# Mutating an antibody Fv against an ArsR-type helix-turn-helix protein

The starting design is an antibody Fv that lies along a helix and the neighbouring strands of its target, an HTH arsR-type domain-containing protein from a Planctomycetota bacterium. Every structure and binding outcome here is a computational prediction, not an assay result.

Target sequence: MELDRLIHERVRLGIVSALAVNGSLTFTDLRSLLGTTDGNLSAHARRLEDAGYVLCRKTFEGRTPKTEYQLTDIGRQELNAYLNHMEAIIQATRD

Starting Fv: VH: QVHLVQSGAEVKKPGASVKVSCKASGYTSTYYAIHWVRQAPGQRLEWMGWILLQNGRTRYSQKFQDRVTITRDTSASTAYMELSSLRSEDTAVYYCALTLQVSPEPKIPIWGQGTMVTVSS VL: DIVMTQSPDSLAVSLGERATINCKSSQNLVYYFDQKNALAWYQQKPGQPPKLLFYWASTRASGVPDRFSGSGSGTDFTLTISSLQAEDVAVYYCHQYYNTPSTFGGGTKVEIK

Modelled complex:
């Protein structure tokens, strides 16, 4: 029984969880929520994007460029599988 | 606005391979996942696998993973499904379906017209 | 794999009458964080690809007439056509996207009585 390696990492779990709750967040929003560096956030977000778990868009808020993230259907499905797996582990500790 | 056009019907003998194409027209983005789903005559739909057009990452149904290969050509906005070692039970209509990866809601799939593959001795 | 069981296999309904299609999954389809059911409904007419009617069990896809409704949760789901029209003659499939592989029900053929 193996947890999803992409999701089972402190920063990446934080990214997918924050996007699941908030729908869409900017890079700045995620950095603030997770308390991590720009480089670290960018590297972890790229891994999730390459796997198809998140979508990254370069957009504008007015005239200000922004990087915006969303959880994909694939990412949402895999986060749900991760959470089910964690619950199974928790239940096993109570038996 | 996005249309999926599949290659034409195929007749194959057992043991052969078939390669079906699926071209996305009216849209040039590579953000899409292309799914392949088949339907034997009078039977339910059966998911075979998907490909991410942006980077070519695939996932296959365990049932098909030894015989199916899904690929893409990003310059042509086209995905391909190749099924090898064909058997008579592989006779089906093969659909490609395009799903957006964007949340928070499930994608509204856009389906190709289907490609009939007939496997007969 | 999650098994999707539809009932009935076929039904005949008079024009203007109600058609009810049931779908049962072999396990709960509720996503933890969404609290929504990972279930879709499709309509398929002869010689055509499937057309999405509902997702999240009860959310109407764009362009689907008001006479269609989706309901249910957990393992039991229903598609209802409140007043059947001639163009509604088709096979209807439920589809779970809770896990991989996604799986479809066996279909329910709706005909005019």

Numbering is sequential along each chain. Heavy and light chain residues carry the prefixes H: and L:, and unprefixed residues belong to the target.

The light chain follows the target helix from R76 to E87. L:Y31, L:Y32 and L:F33 lie against it, L:D34 forms a salt bridge with R76, and CDR-L3 hydrogen-bonds to Q77 and N84. At the start of that helix, H:K107 pairs with D73, H:W50 covers I74 and H:R59 pairs with E78. CDR-H3 also runs beside Q70, L71 and T72, while CDR-H2 reaches E49 to A51 and H:Y31 rests on the strand residue L55.

## Round 1: L:Y32->R

L:Y32->R is predicted to be neutral. In CDR-L1, the tyrosine lies over L83, N84 and E87, hydrogen-bonding to E87 and, through its backbone, to N80. Arginine keeps the L83 contact, hydrogen-bonds to N84 and forms a salt bridge with E87, but gives up the N80 bond.

Across the interface, H:S103 loosens from L71 and H:K107 loses its backbone bond to D73. The new charge pair brings no net gain, and the starting design remains the current lead.

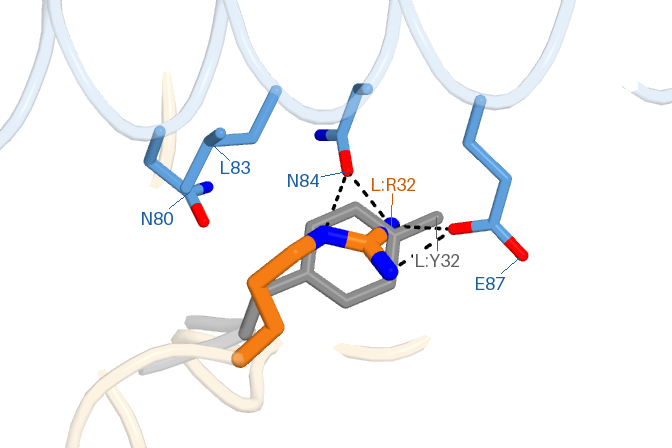
L:Y32->R beside N80, L83, N84 and E87, with the old side chain in gray, the new one in orange and target residues in blue. Here and below, any dashes link polar atoms that lie close in one sampled model; the discussion ignores those that don't recur across predictions.

## Round 2: H:N55->V

Predicted affinity is essentially unchanged by H:N55->V. The CDR-H2 asparagine hydrogen-bonds to the backbone of D50, whereas valine has no polar group to offer and only grazes E49 and D50. That bond appears dispensable. The H:S103 and H:K107 contacts loosen as in round 1, and the mutation is not kept.

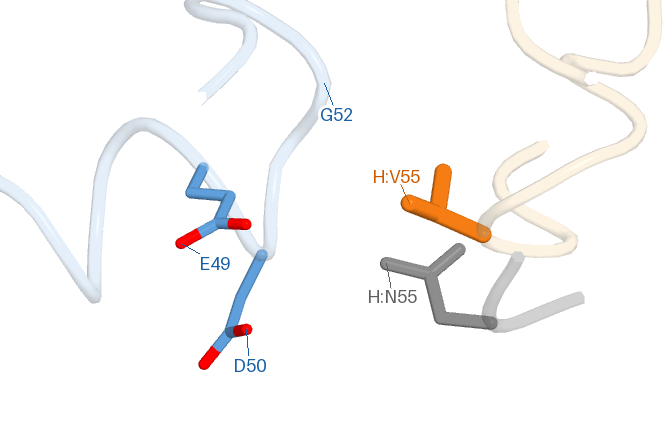
H:N55->V with target residues E49, D50 and G52.

## Round 3: L:F33->V

With L:F33->V, the design is predicted to bind about as well as the current lead. This CDR-L1 phenylalanine occupies a hydrophobic patch formed by A20, L79 and L83. Valine still reaches A20 and L79 but falls short of L83, suggesting that partial nonpolar coverage is enough here. Phenylalanine stays.

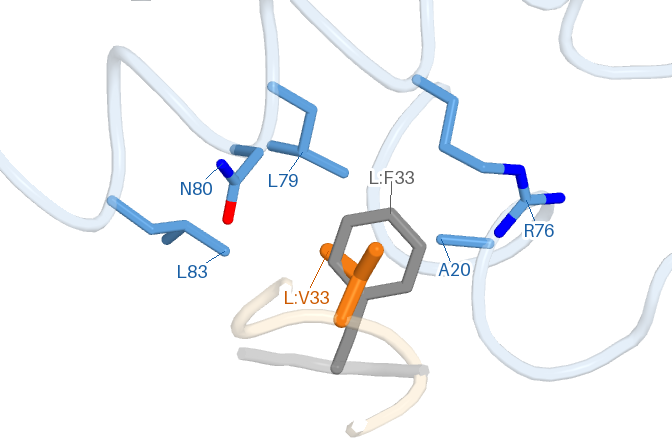
L:F33->V among A20, R76, L79, N80 and L83.

## Round 4: H:S103->T

H:S103->T performs on a par with the current lead in silico and is set aside. The CDR-H3 serine bonds to Q70 through its backbone and holds L71 through hydrogen bonds and close contact. Threonine makes just a hydrogen bond to Q70, while L:Y98 picks up N80. Either the grip on L71 is worth little, or the light chain makes up for it.

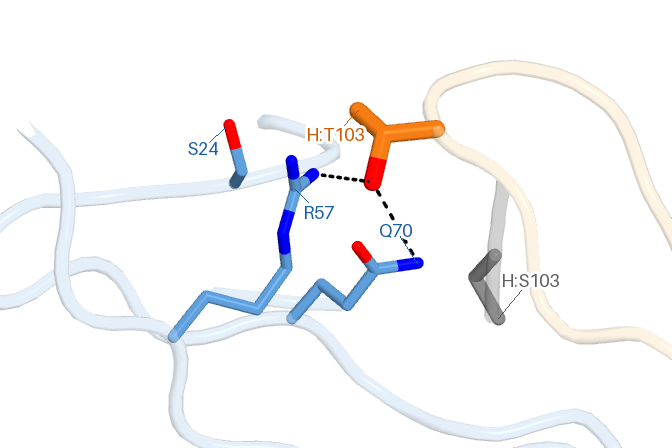
H:S103->T near the target's S24, R57 and Q70, with the old binder superimposed on the new pose.

## Round 5: L:F33->W

By the model, L:F33->W makes the design neither more nor less likely to bind. The larger indole retains phenylalanine's contacts with A20, L79 and L83 and spreads onto R76 and N80. There is evidently room for it, but covering more surface earns nothing overall, so it is not carried forward.

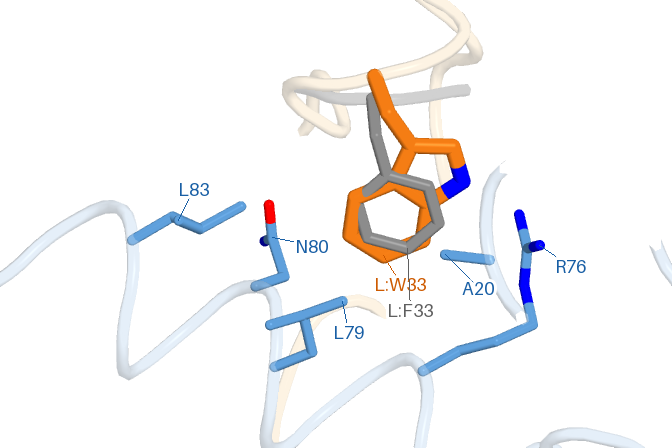
L:F33->W against A20, R76, L79, N80 and L83.

## Round 6: L:F33->L

L:F33->L also leaves predicted affinity where it was. Leucine holds L79 and L83 but releases A20, and elsewhere H:Q101 bonds to the G52 backbone and L:Y98 to N80. With valine, leucine and tryptophan all matching phenylalanine, this patch seems to care more about hydrophobic character than exact shape, at least in the starting design. That design is still the current lead.

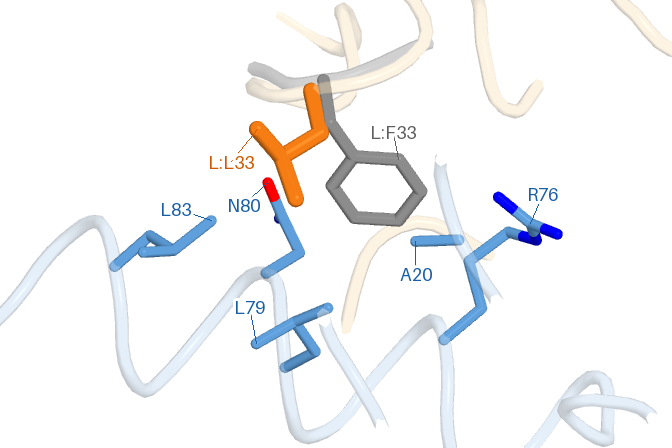
L:F33->L with A20, R76, L79, N80 and L83.

## Round 7: L:T100->N

The predicted effect of L:T100->N is neutral, and it is not adopted. Threonine in CDR-L3 hydrogen-bonds to Q77, while asparagine, though also polar, merely brushes Q77 and E78. L:Y98 settles against N80 and N84, which may offset the lost bond.

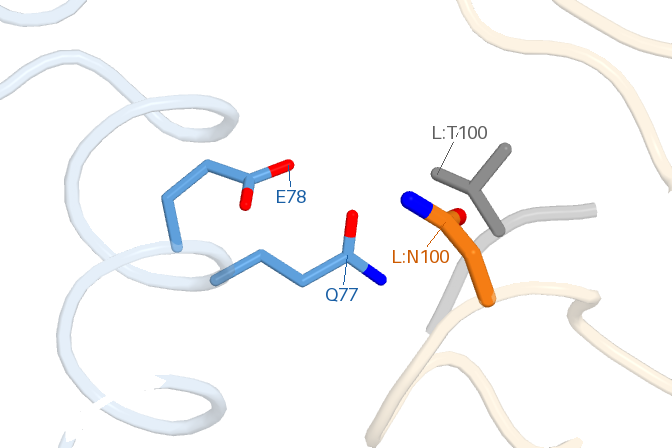
L:T100->N next to Q77 and E78.

## Round 8: H:V102->A

H:V102->A is predicted to bind no better and no worse. The CDR-H3 valine only skims L55, Q70 and D73, so trimming it sacrifices little. Alanine actually makes firmer contact with L55, perhaps because the loop can move closer, but that is not enough to replace the current lead.

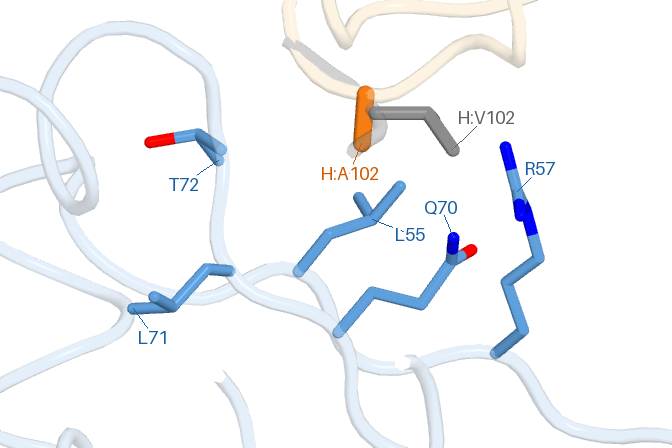
H:V102->A beside the target's L55, R57, Q70, L71 and T72.

## Round 9: H:K107->P

Predicted affinity holds steady with H:K107->P. The CDR-H3 lysine engages D73 through both a salt bridge and a backbone hydrogen bond. Proline has neither a charge nor a backbone NH and is left with a glancing contact, while L:Y98 gains a bond to N80. The salt bridge may contribute little, as is common when water competes for both charges. Lysine is retained.

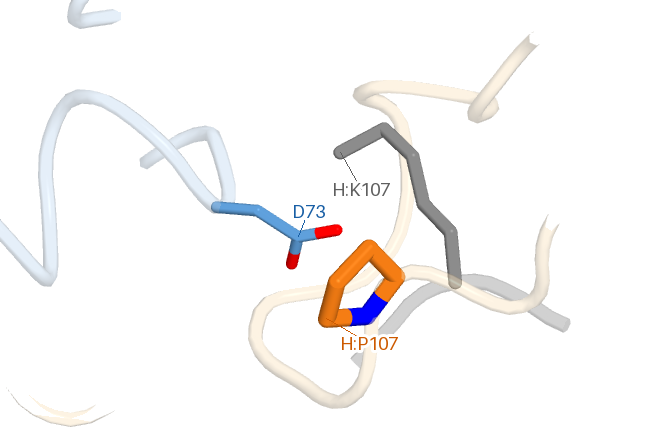
H:K107->P facing D73.

## Round 10: H:Y31->D

H:Y31->D is predicted to be beneficial, and the variant becomes the current lead. The CDR-H1 tyrosine rests on L55, which the short, charged aspartate hardly reaches. Far away, L:D34 gains a hydrogen bond to N80. H:S103 loosens from L71 and H:K107 loses its backbone bond to D73, but both also happen in most of the neutral rounds.

The local contacts do not explain the gain. One possibility is that removing a bulky ring lets the whole Fv seat itself a little differently.

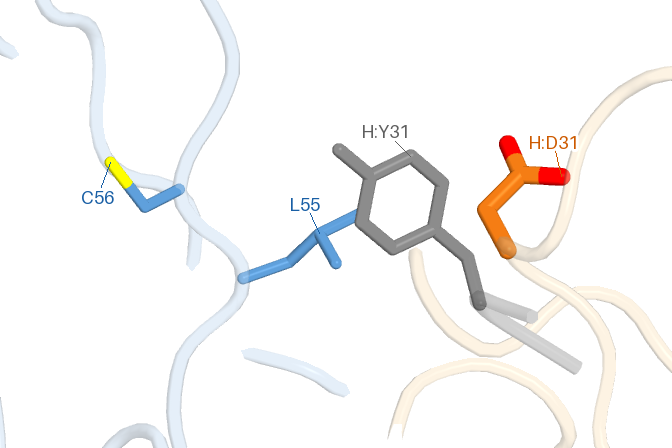
H:Y31->D near L55 and C56.

## Round 11: H:P104->L

Added to the new lead, H:P104->L underperforms in silico and is dropped. Neither residue makes a lasting contact with the target, so the interface offers no direct explanation. Proline restricts the backbone, and it may help hold CDR-H3 in a shape that presents its neighbours well.

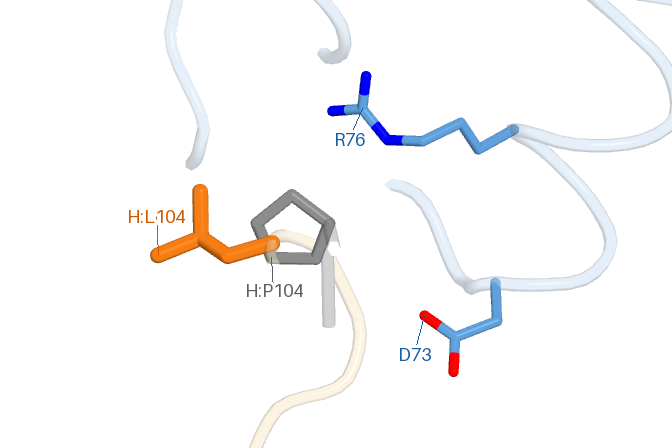
H:P104->L with target residues D73 and R76.

## Round 12: L:F33->Y

Predicted affinity decreases with L:F33->Y. In the current lead, phenylalanine sits against A20 and V21, with its backbone bonded to N80. Tyrosine instead contacts A20, R76, L79 and L83 and hydrogen-bonds to the R76 backbone. L:Y98 engages N80, but both L:33 and L:D34 lose their bonds to it, and L:Y31 slips off Q77.

Accommodating the hydroxyl may pull CDR-L1 out of position. Size alone is a poor explanation, since tryptophan is tolerated, although that test precedes H:Y31->D. Phenylalanine is kept.

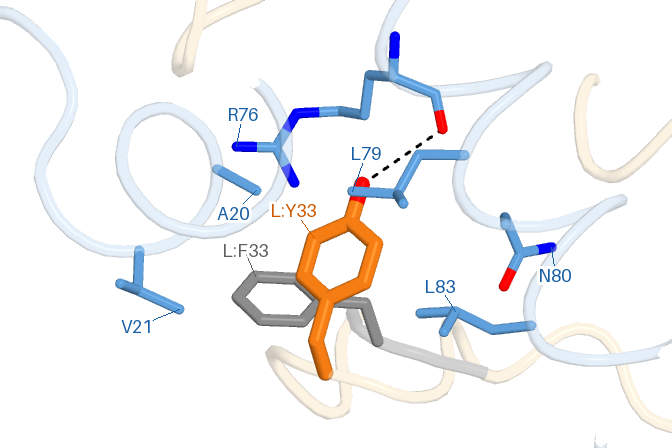
L:F33->Y among A20, V21, R76, L79, N80 and L83.

## Round 13: H:Q101->M

The design carrying H:Q101->M is predicted to bind better and takes over as the current lead. Before the mutation, this CDR-H3 glutamine contributes only a main-chain hydrogen bond with D73. Methionine preserves that bond and lays its side chain across L55 and T72.

The two residues are similar in length, but a flexible thioether suits a leucine and a threonine methyl group better than an amide does. The added nonpolar contact is the likely source of the gain.

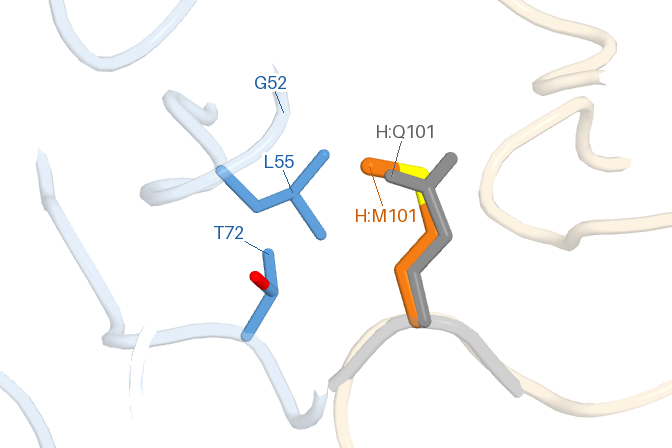
H:Q101->M beside G52, L55 and T72.

## Round 14: L:A38->Y

L:A38->Y is predicted to be strongly deleterious and is discarded. The alanine at the end of CDR-L1 makes no stable target contact, while tyrosine reaches R76, as do L:Y31 and L:Y98 in this variant. On the heavy chain, however, H:D31 and H:M101 both come off L55, with the methionine picking up G52, and H:S103 loses the bond it now makes to D73.

The ring probably acts as a wedge, adding contact on one side while prying the other side away.

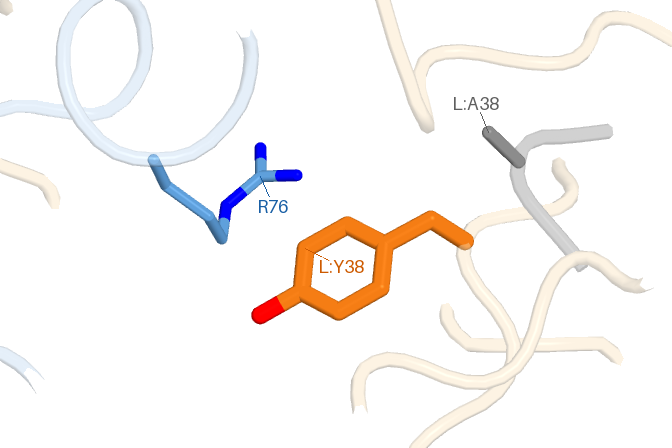
L:A38->Y next to R76.

## Round 15: L:Y97->N

By the model, L:Y97->N makes binding less likely, so the current lead stands. The CDR-L3 tyrosine bonds to Q77 through its backbone, and with asparagine only a faint contact remains. In CDR-L1, L:Y32 lifts off E87 and L:D34 loses N80. Because asparagine has the same backbone atoms, the ring's role is presumably structural, supporting its own loop and the one beside it.

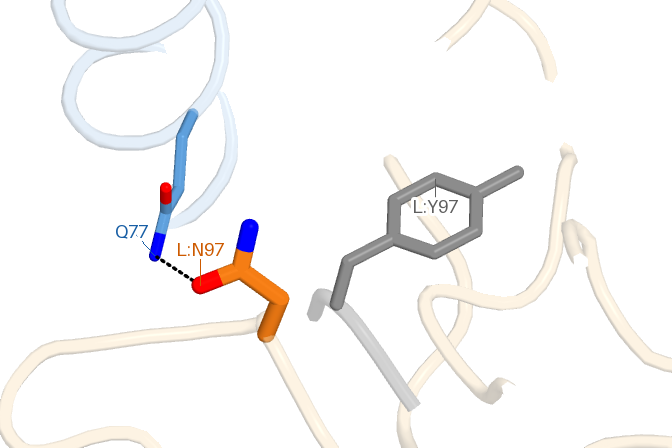
L:Y97->N near Q77.

## Round 16: L:Y31->F

L:Y31->F makes no appreciable difference to predicted affinity and is not kept. Both rings lie against Q77 and N80 in the same way, suggesting that the aromatic surface does the work at this CDR-L1 position and the hydroxyl adds little.

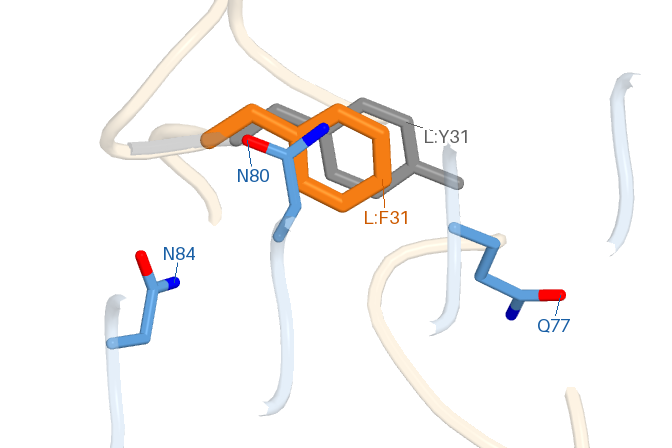
L:Y31->F alongside Q77, N80 and N84.

## The resulting design

The best design is the lead from round 13, carrying H:Y31->D/H:Q101->M. It is predicted to bind far better than the starting Fv, although the modelled interface is only moderately certain.

Final Fv: VH: QVHLVQSGAEVKKPGASVKVSCKASGYTSTDYAIHWVRQAPGQRLEWMGWILLQNGRTRYSQKFQDRVTITRDTSASTAYMELSSLRSEDTAVYYCALTLMVSPEPKIPIWGQGTMVTVSS VL: DIVMTQSPDSLAVSLGERATINCKSSQNLVYYFDQKNALAWYQQKPGQPPKLLFYWASTRASGVPDRFSGSGSGTDFTLTISSLQAEDVAVYYCHQYYNTPSTFGGGTKVEIK

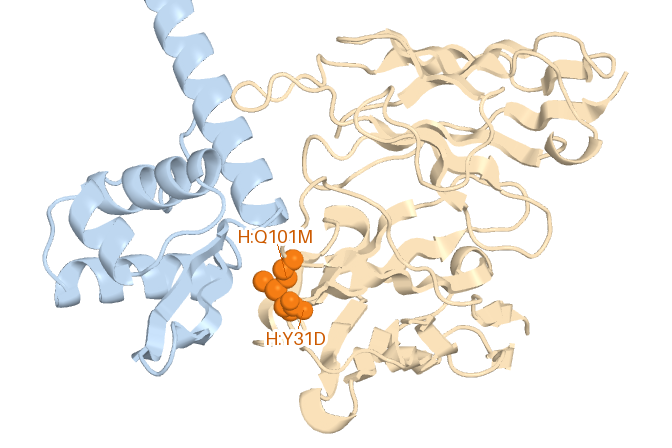
The whole final complex, with the target in pale blue, the binder in pale orange and the side chains that differ from the start as orange spheres.

## What this target wants from a binder

The predictions favor a binder that holds the long helix and the L55/T72 surface together. On the heavy chain, they favor flexible, nonpolar methionine at H:101, covering L55 and T72 alongside H:V102 while its backbone bonds to D73. Aspartate is preferred over tyrosine at H:31, for reasons that remain unclear. H:W50 on I74 and the H:R59 salt bridge to E78 persist, but neither is tested.

On the light chain, the predictions favor an aromatic ring at L:31 over Q77 and N80, and a hydrophobic side chain at L:33 near A20, V21 and L83. L:32 accepts tyrosine or arginine opposite E87. L:D34, also untested, pairs with R76 and bonds to N80, while the backbones of L:Y97 and L:Y98 hold Q77.

The changes to avoid are bulk at L:38, a hydroxyl on the L:33 ring, and replacing residues that probably shape the loops, as with H:P104->L and L:Y97->N. The polar contacts of H:N55, H:K107 and L:T100 each look expendable in the starting design, and an added contact is unlikely to raise predicted affinity if it unseats the rest of the Fv.